The target is a DUF2489 domain-containing protein from Gammaproteobacteria.

Target sequence: MATSKLPKEYAQVAAVAEQMLSGQIHYLDGALQLSRLRHAVGAYENDPDFFPFIGINHEIDNLPIPGGFEYADQTLRNQYESEINASVEWAKAHSLHQCQALAERFG

Starting nanobody, numbered sequentially along the chain: QVQLQESGGGLEQAGDSLRLSCAASGLTDNTYAMGWFRQAPGKEREFVAYIFLSPPSTYYTNSVKGRFTISRDNAKNTVYLQMNSLKPEDTAVYYCARYVTDTDGGRPSSYIYWGQGTQVTVSS

In silico complex, binder last:
């Protein structure tokens, strides 16, 4: 096992991706985390496993997710529930394959 | 093998407009997004714009927001980049990109296929 690489950041990508797949974290919260983590592993818009999460981050930037969807104010979550649910369906439809790929690639 | 062919590049004056096209040939049913990158001389290839295919969603790098528009033909095999208010800084070879999913070999992965590029030159 090589100890000079970036194993903490690689492990974090894999953990987030796996938690998204298992439902342990809200899918959109995970997508935002994966988008932010891309810089720690040197991935940009030319990395096709990370690319959908960049797009998801930009698509949902107007949703009420201060501190994440699990911690958003309940009144705001209720007000946007249908839009958030539709966004999760959209996000999974266009990124679930890449989420699986990240879990494998960095796991 | 999917091939991408860019067209529409040329020499323009600052303030002018230009429309790039990217025709994709071959099977495209595993495509989830298409986009444009550009590479100026001596610089790395940089992202310009993308479009997710269903439902459509677009994103632009900050330097082109409000000036460039990415769109897709209803026929699904061609994307466009409408470039308005051109600046000398937009001078570059513009590359079309097609983002695909791949399930071959049982391991999930994704790929980008690149076009060959079209030159855009903007003089002041």
């Amino acid at each position: 096992m090589a100890t000079s690489k970036l194993p903490k950041e690689y492990a974090q990508v894999a953990a987030v991706a796996e938690q998204m797949l298992s439902g342990q974290i809200h899918y959109l919260d995970g997508a935002l985390q994966l988008s932010r983590l891309r810089h720690a592993v040197g991935a940009y818009e030319n990395d096709p496993d990370f690319f959908p999460f960049i797009g998801i981050n930009h698509e949902i930037d107007n949703l009420p997710i201060p501190g994440g969807f699990e911690y958003a104010d309940q009144t705001l979550r209720n007000q946007y529930e249908s839009e958030i649910n539709a966004s999760v369906e959209w996000a999974k439809a266009h990124s679930l394959h890449q989420c699986q790929a990240l879990a494998e690639r960095f796991g | 093998q999917v091939q991408l062919q860019e067209s529409g590049g040329g020499l323009e004056q600052a303030g002018d407009s230009l429309r790039l096209s990217c025709a994709a040939s071959g099977l495209t049913d595993n495509t989830y997004a298409m986009g444009w990158f550009r590479q100026a001389p001596g610089k790395e290839r940089e992202f310009v714009a993308y479009i997710f295919l269903s439902p459509p969603s677009t994103y632009y790098t900050n330097s082109v927001k409000g000036r460039f528009t990415i769109s897709r033909d209803n026929a699904k095999n061609t994307v466009y980049l409408q470039m308005n208010s051109l600046k000398p800084e937009d001078t570059a070879v513009y590359y079309c990109a097609r983002y695909v999913t791949d399930t071959d070999g049982g391991r999930p992965s994704s790929y980008i296929y690149w076009g060959q590029g079209t030159q855009v030159t903007v003089s002041s």

All structures and binding changes here are computed predictions, not measurements.

## Variant 1: Tyr99 and Pro108

With phenylalanine in place of Tyr99 and tyrosine in place of Pro108, the binder is predicted to grip the target far more loosely than the starting design, our first incumbent.

Both positions are in CDR3, the third binding loop. Tyr99 rests against the target's Pro48 and Phe51, and Pro108 against its His97, Gln100, Ala101 and Glu104. The variant has no reliable placement, so neither edit can be singled out.

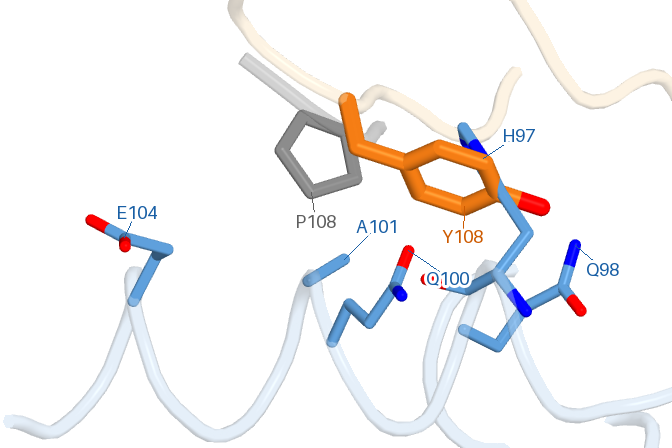
Tyrosine (orange) in place of Pro108 (gray), overlaid on the earlier pose beside target His97, Gln100, Ala101 and Glu104 (blue). In every panel, a dashed line is a polar contact in that particular model; the discussion ignores those that don't recur across predictions.

## Variant 2: Thr101 and Tyr111

For glutamine in place of Thr101 and threonine in place of Tyr111, predicted binding improves on the incumbent. Both edits carry forward.

Gln101 keeps the contact with target His97 and adds a hydrogen bond to target Gln98, plausibly because its amide reaches farther than threonine's hydroxyl. Position 111 only grazes target Pro48, before and after. Elsewhere, binder Tyr32 loses contact with target Pro52.

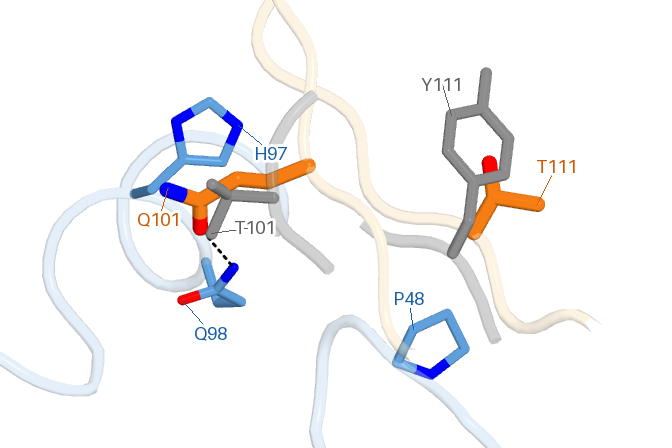
Glutamine in place of Thr101 and threonine in place of Tyr111, with target Pro48, His97 and Gln98.

## Variant 3: Asp102 and Pro108

Consider threonine in place of Asp102 and tyrosine in place of Pro108. Predicted affinity rises, and this becomes the incumbent.

Position 102 keeps its backbone hydrogen bond to target His97. Tyr108 covers the same helical patch as proline and adds a backbone hydrogen bond to target Glu104, a possible source of the gain. Binder Ser57 and Arg107 ease away from the target. Since Tyr108 is tolerated here, suspicion in variant 1 shifts toward Phe99.

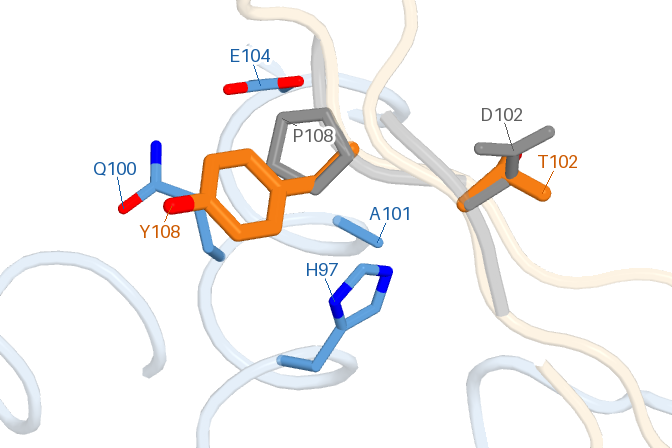
Tyrosine in place of Pro108 and threonine in place of Asp102, with target His97, Gln100, Ala101 and Glu104.

## Variant 4: Tyr32 and Thr111

Carrying serine in place of Tyr32 and isoleucine in place of Thr111, the modelled complex appears far less stable than the incumbent.

Tyr32, in CDR1, hydrogen-bonds to the backbone of target Pro48 and leans on target Gln98, while Thr111 is peripheral. Serine may be too short to span that gap, though no dependable pose confirms it.

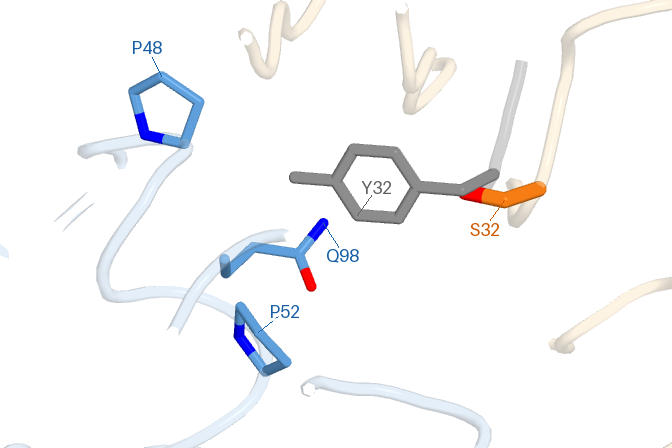
Serine in place of Tyr32, with target Pro48, Pro52 and Gln98.

## Variant 5: Phe52 and Tyr108

As for leucine in place of both Phe52 and Tyr108, the binder ends up with much worse predicted binding.

Phe52, in CDR2, meets target His94, and Tyr108 lies along the target helix from His97 to Glu104. Leucine is hydrophobic but lacks a ring's flat face, which may matter at either site. The new contacts are too uncertain to read.

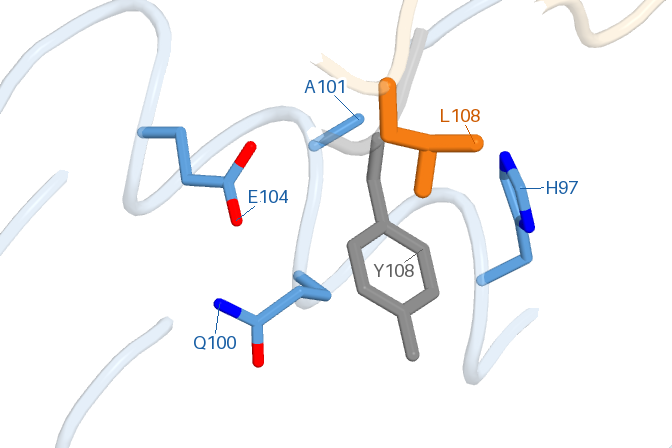
Leucine in place of Tyr108, overlaid on the earlier pose beside target His97, Gln100, Ala101 and Glu104.

## Variant 6: Ser110 and Ile112

Once it has tyrosine in place of Ser110 and valine in place of Ile112, the binder is expected to hold on far more loosely.

Ser110 nestles against the target's Pro48 and Asp49, hydrogen-bonding to its Asp49 and Gln98. Ile112 touches target Asn46 and Pro48. No convincing complex forms in the model, perhaps because tyrosine cannot fit where serine sits.

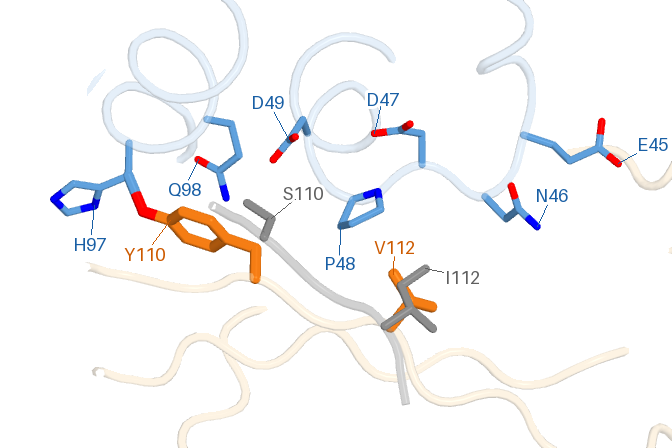
Tyrosine in place of Ser110 and valine in place of Ile112, with target Asn46, Pro48, Asp49 and Gln98.

## Variant 7: Ser57 and Arg107

With phenylalanine in place of Ser57 and tyrosine in place of Arg107, predicted binding deteriorates sharply.

Ser57 only brushes target Trp90 and His94, and Arg107 hardly reaches target Glu104. Such light contacts do not explain the loss, and the variant's own pose is uncertain.

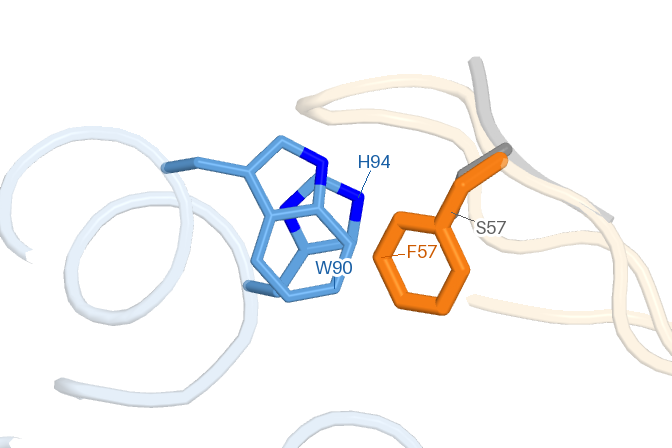
Phenylalanine in place of Ser57, overlaid on the earlier pose beside target Trp90 and His94.

## Variant 8: Tyr32 and Ile112

Consider serine in place of Tyr32 and glutamine in place of Ile112. Computed affinity falls far below the incumbent's.

Ser32 loses the hydrogen bond to target Pro48 and scarcely reaches target Gln98. Gln112 keeps isoleucine's contacts and adds a hydrogen bond to the backbone of target Asn46. Other contacts shift both ways. Ser32, shared with variant 4, is the likelier cause.

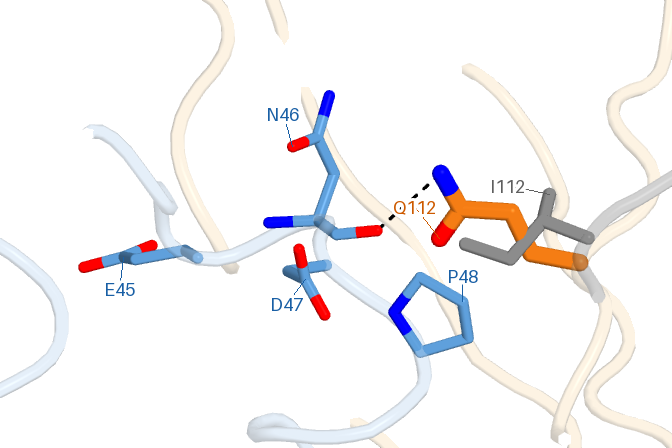
Glutamine in place of Ile112, with target Glu45, Asn46, Asp47 and Pro48.

## Variant 9: Tyr99 and Gln101

Carrying proline in place of Tyr99 and tyrosine in place of Gln101, the complex is predicted to be much less stable.

The incumbent's Tyr99 touches target Pro48 and Phe51 and hydrogen-bonds to the backbone of target Glu45, while Gln101 bonds to target Gln98. Proline could distort the loop, and tyrosine cannot mimic an amide, but there is no trustworthy pose to check.

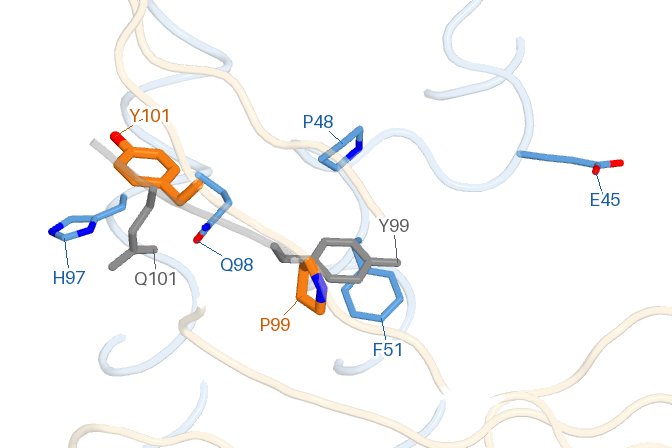
Proline in place of Tyr99 and tyrosine in place of Gln101, with target Glu45, Pro48, Phe51, His97 and Gln98.

## Variant 10: Phe52 and Tyr108

As for tyrosine in place of Phe52 and proline in place of Tyr108, modelled binding ends up far worse.

Tyr52 keeps target His94 and gains target Pro52. Going back to Pro108 gives up both packing and the backbone hydrogen bond with target Glu104, and binder Gln101 loses its bond to target Gln98. Proline's rigid backbone, with no NH to donate, may be responsible.

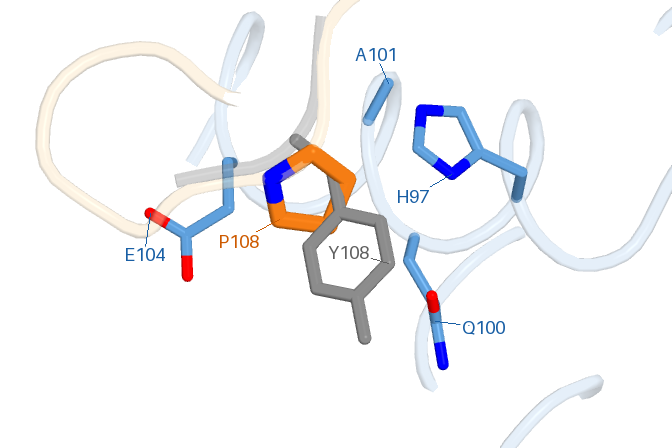
Proline in place of Tyr108, with target His97, Gln100, Ala101 and Glu104.

## Variant 11: Tyr32 and Ser110

Once histidine stands in place of Tyr32 and asparagine in place of Ser110, the predicted grip is far looser.

Both newcomers can form hydrogen bonds, but those depend on geometry. Histidine may fall short of the backbone of target Pro48, and asparagine may crowd target Asp49. The model cannot place the variant with any certainty.

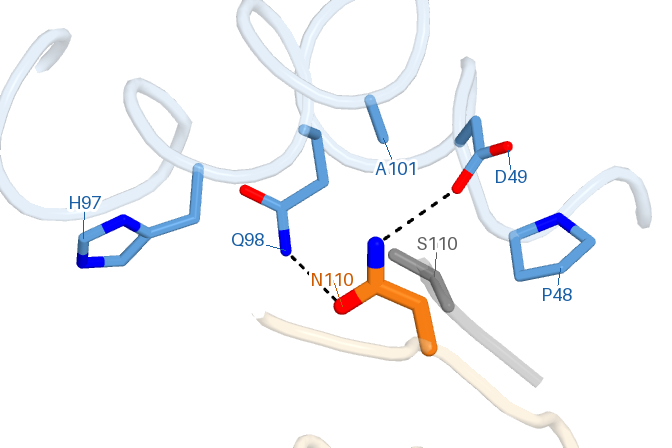
Asparagine in place of Ser110, with target Pro48, Asp49 and Gln98.

## Variant 12: Tyr50 and Tyr59

For asparagine in place of Tyr50 and phenylalanine in place of Tyr59, computed binding improves. Both CDR2 edits join the incumbent.

Asn50 still touches target Phe51. Phe59 gives up a hydrogen bond to target His58 but now lies across the target's Phe51, Ile54, Gly55 and His58, a largely nonpolar patch that plausibly suits a plain ring. Binder Phe52 and Ser57 also gain contact with target Trp90, and framework Phe47 makes a backbone hydrogen bond to target Glu45.

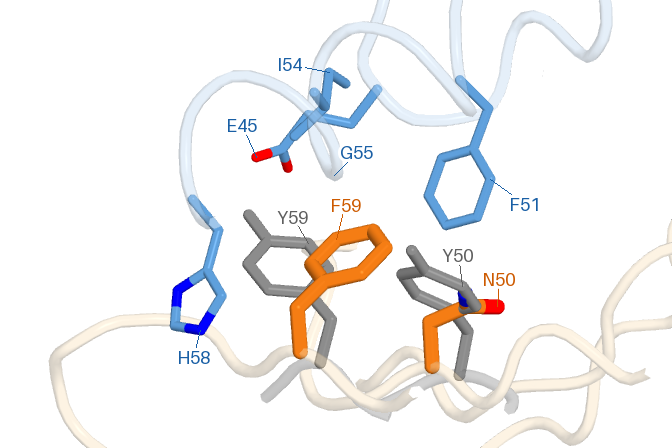
Phenylalanine in place of Tyr59 and asparagine in place of Tyr50, with target Phe51, Ile54, Gly55 and His58.

## Variant 13: Phe59 and Arg107

Consider tryptophan in place of Phe59 and leucine in place of Arg107. Predicted affinity drops steeply.

No credible pose emerges. Tryptophan may be too large for the patch around target Gly55. Alternatively, Arg107 may matter more than its faint contact with target Glu104 and Arg105 suggests, since variant 7 also removes its charge.

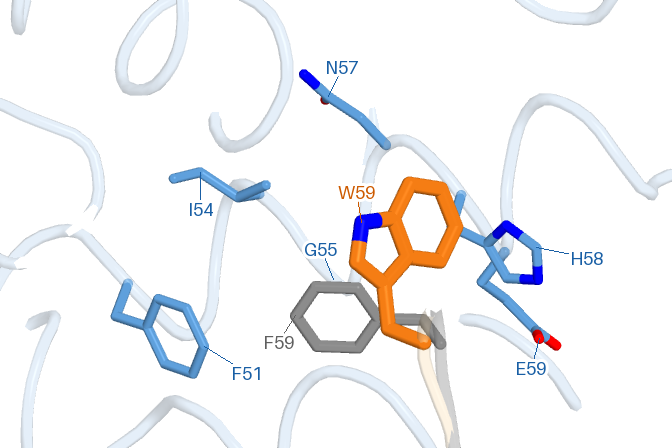
Tryptophan in place of Phe59, overlaid on the earlier pose beside target Phe51, Ile54, Gly55 and His58.

## Variant 14: Asn50 and Tyr108

Carrying glycine in place of Asn50 and phenylalanine in place of Tyr108, the modelled complex appears about as stable as the incumbent, which stays.

Phe108 reproduces tyrosine's contacts, including the backbone bond to target Glu104, so the hydroxyl seems dispensable. Gly50 nearly loses target Phe51, but binder Ala33 now meets that ring and may compensate.

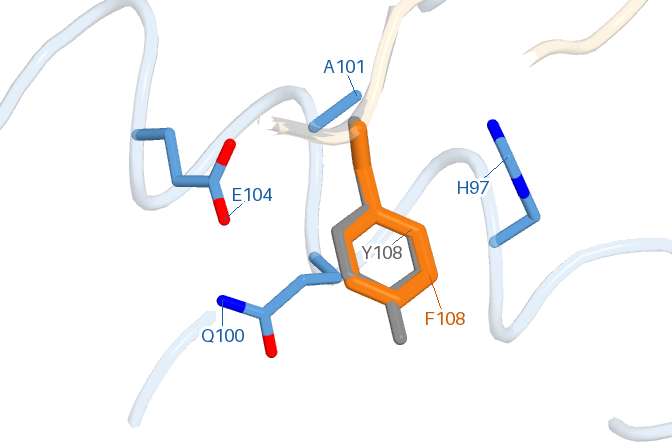
Phenylalanine in place of Tyr108, with target His97, Gln100, Ala101 and Glu104.

## Variant 15: Ser110 and Thr111

As for threonine in place of Ser110 and tyrosine in place of Thr111, the binder is predicted to bind worse.

Thr110 keeps the hydrogen bond to target Gln98 but loses those to target Asp49, suggesting that even an extra methyl group is awkward here. Position 111 still only skims target Pro48. Binder Tyr32 also trades its bond to that proline for bonds to target His94 and Gln98.

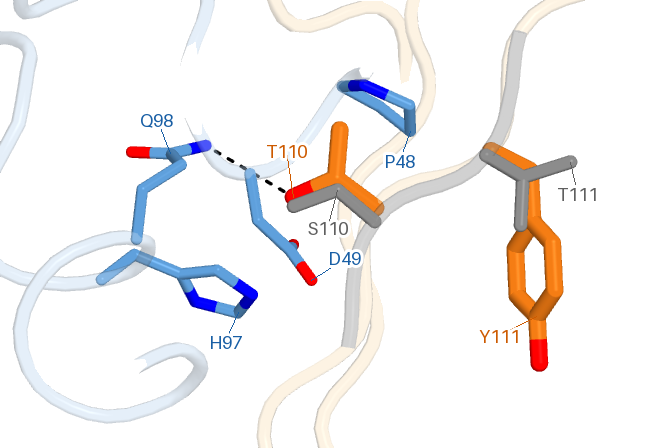
Threonine in place of Ser110 and tyrosine in place of Thr111, with target Pro48, Asp49 and Gln98.

## Variant 16: Pro55 and Ile112

Once leucine is in place of both Pro55 and Ile112, the binder is expected to grip much more weakly.

Pro55 sits against target His94 and makes a backbone hydrogen bond to it, while Ile112 touches target Asn46. Proline may hold CDR2 in shape, but with the variant's placement unresolved, either edit could be responsible.

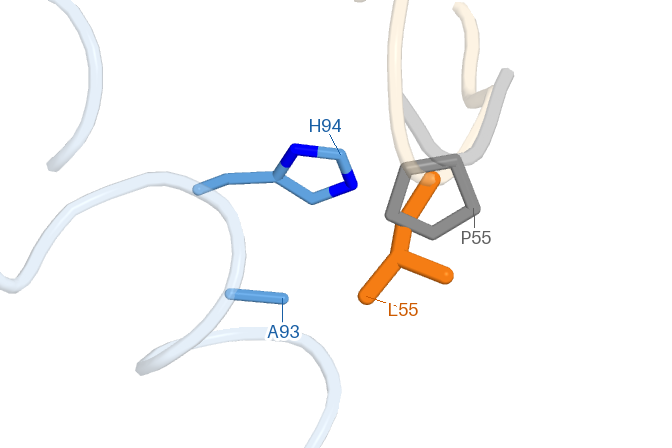
Leucine in place of Pro55, overlaid on the earlier pose beside target Ala93 and His94.

## Variant 17: Phe59 and Thr102

With asparagine in place of Phe59 and alanine in place of Thr102, modelled binding deteriorates greatly.

Ala102 retains the backbone bond to target His97. Asn59, however, leaves the target's Phe51, Ile54 and His58 and just grazes its Gly55, and binder Phe52 loses target Trp90. Lost hydrophobic coverage at position 59 is the most natural reading.

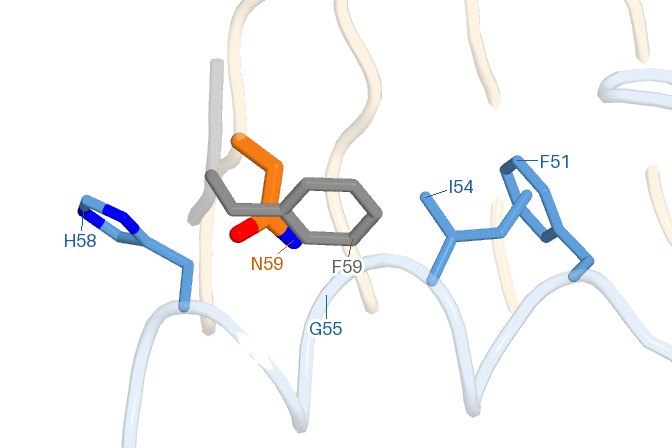
Asparagine in place of Phe59, with target Phe51, Ile54, Gly55 and His58.

## Variant 18: Phe52 and Pro55

Consider tyrosine in place of Phe52 and leucine in place of Pro55. Predicted affinity is far lower than the incumbent's.

By now Phe52 fits among the target's Pro52, Trp90 and His94, and Pro55 meets that same histidine. The variant lacks a reliable pose. Each edit also appears in an earlier large loss, but neither is tested alone.

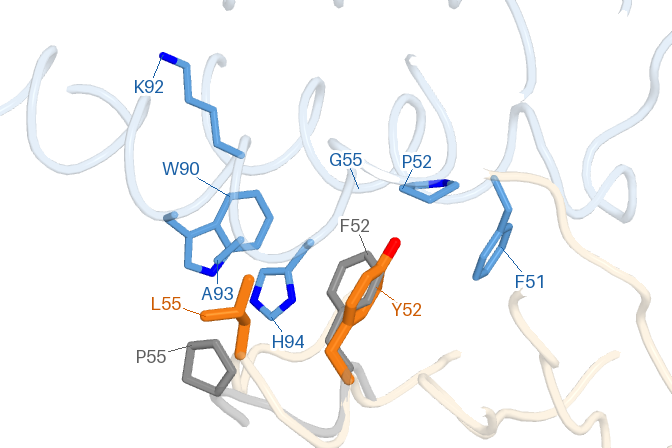
Tyrosine in place of Phe52 and leucine in place of Pro55, overlaid on the earlier pose beside target Pro52, Trp90 and His94.

## Variant 19: Ser57 and Ser110

Carrying alanine in place of Ser57 and phenylalanine in place of Ser110, the computed complex appears far less stable.

Ser57 now hydrogen-bonds to target Trp90, and Ser110 to target Asp49 and Gln98. Both hydroxyls are removed, and the ring at 110 probably adds crowding, though the new arrangement is uncertain.

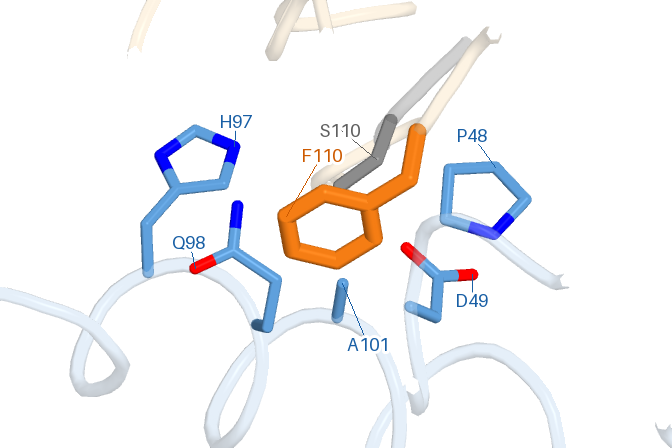
Phenylalanine in place of Ser110, overlaid on the earlier pose beside target Pro48, Asp49 and Gln98.

## What this target wants

The best design is variant 12, predicted to bind far better than the start and with a confidently modelled interface. It combines Asn50, Phe59, Gln101, Thr102, Tyr108 and Thr111.

Final sequence: QVQLQESGGGLEQAGDSLRLSCAASGLTDNTYAMGWFRQAPGKEREFVANIFLSPPSTFYTNSVKGRFTISRDNAKNTVYLQMNSLKPEDTAVYYCARYVQTTDGGRYSSTIYWGQGTQVTVSS

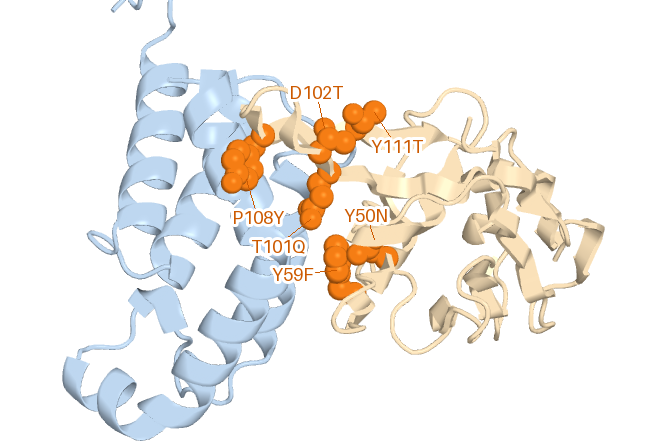
The final complex, with the target pale blue, the binder pale orange and side chains that differ from the start as orange spheres.

The edits come in pairs, so preferences at single positions are inferences. The predictions favor aromatic rings laid on the target's helices: phenylalanine at binder position 59, over target Phe51, Ile54, Gly55 and His58, and tyrosine or phenylalanine at 108, with a backbone free to bond to target Glu104.

They also favor polar groups of the right length: binder Tyr32 reaching the backbone of target Pro48, Gln101 reaching target Gln98, and small Ser110 bonding to target Asp49 and Gln98. Every variant that enlarges position 110 fares worse.

Binder positions 50 and 111 look more forgiving, and 102 bonds through its backbone. The predictions argue against shortening Tyr32, putting asparagine or tryptophan at 59, or putting proline or leucine at 108. More tentatively, they favor leaving the binder's Phe52, Pro55, Ser57, Tyr99, Arg107 and Ile112 alone.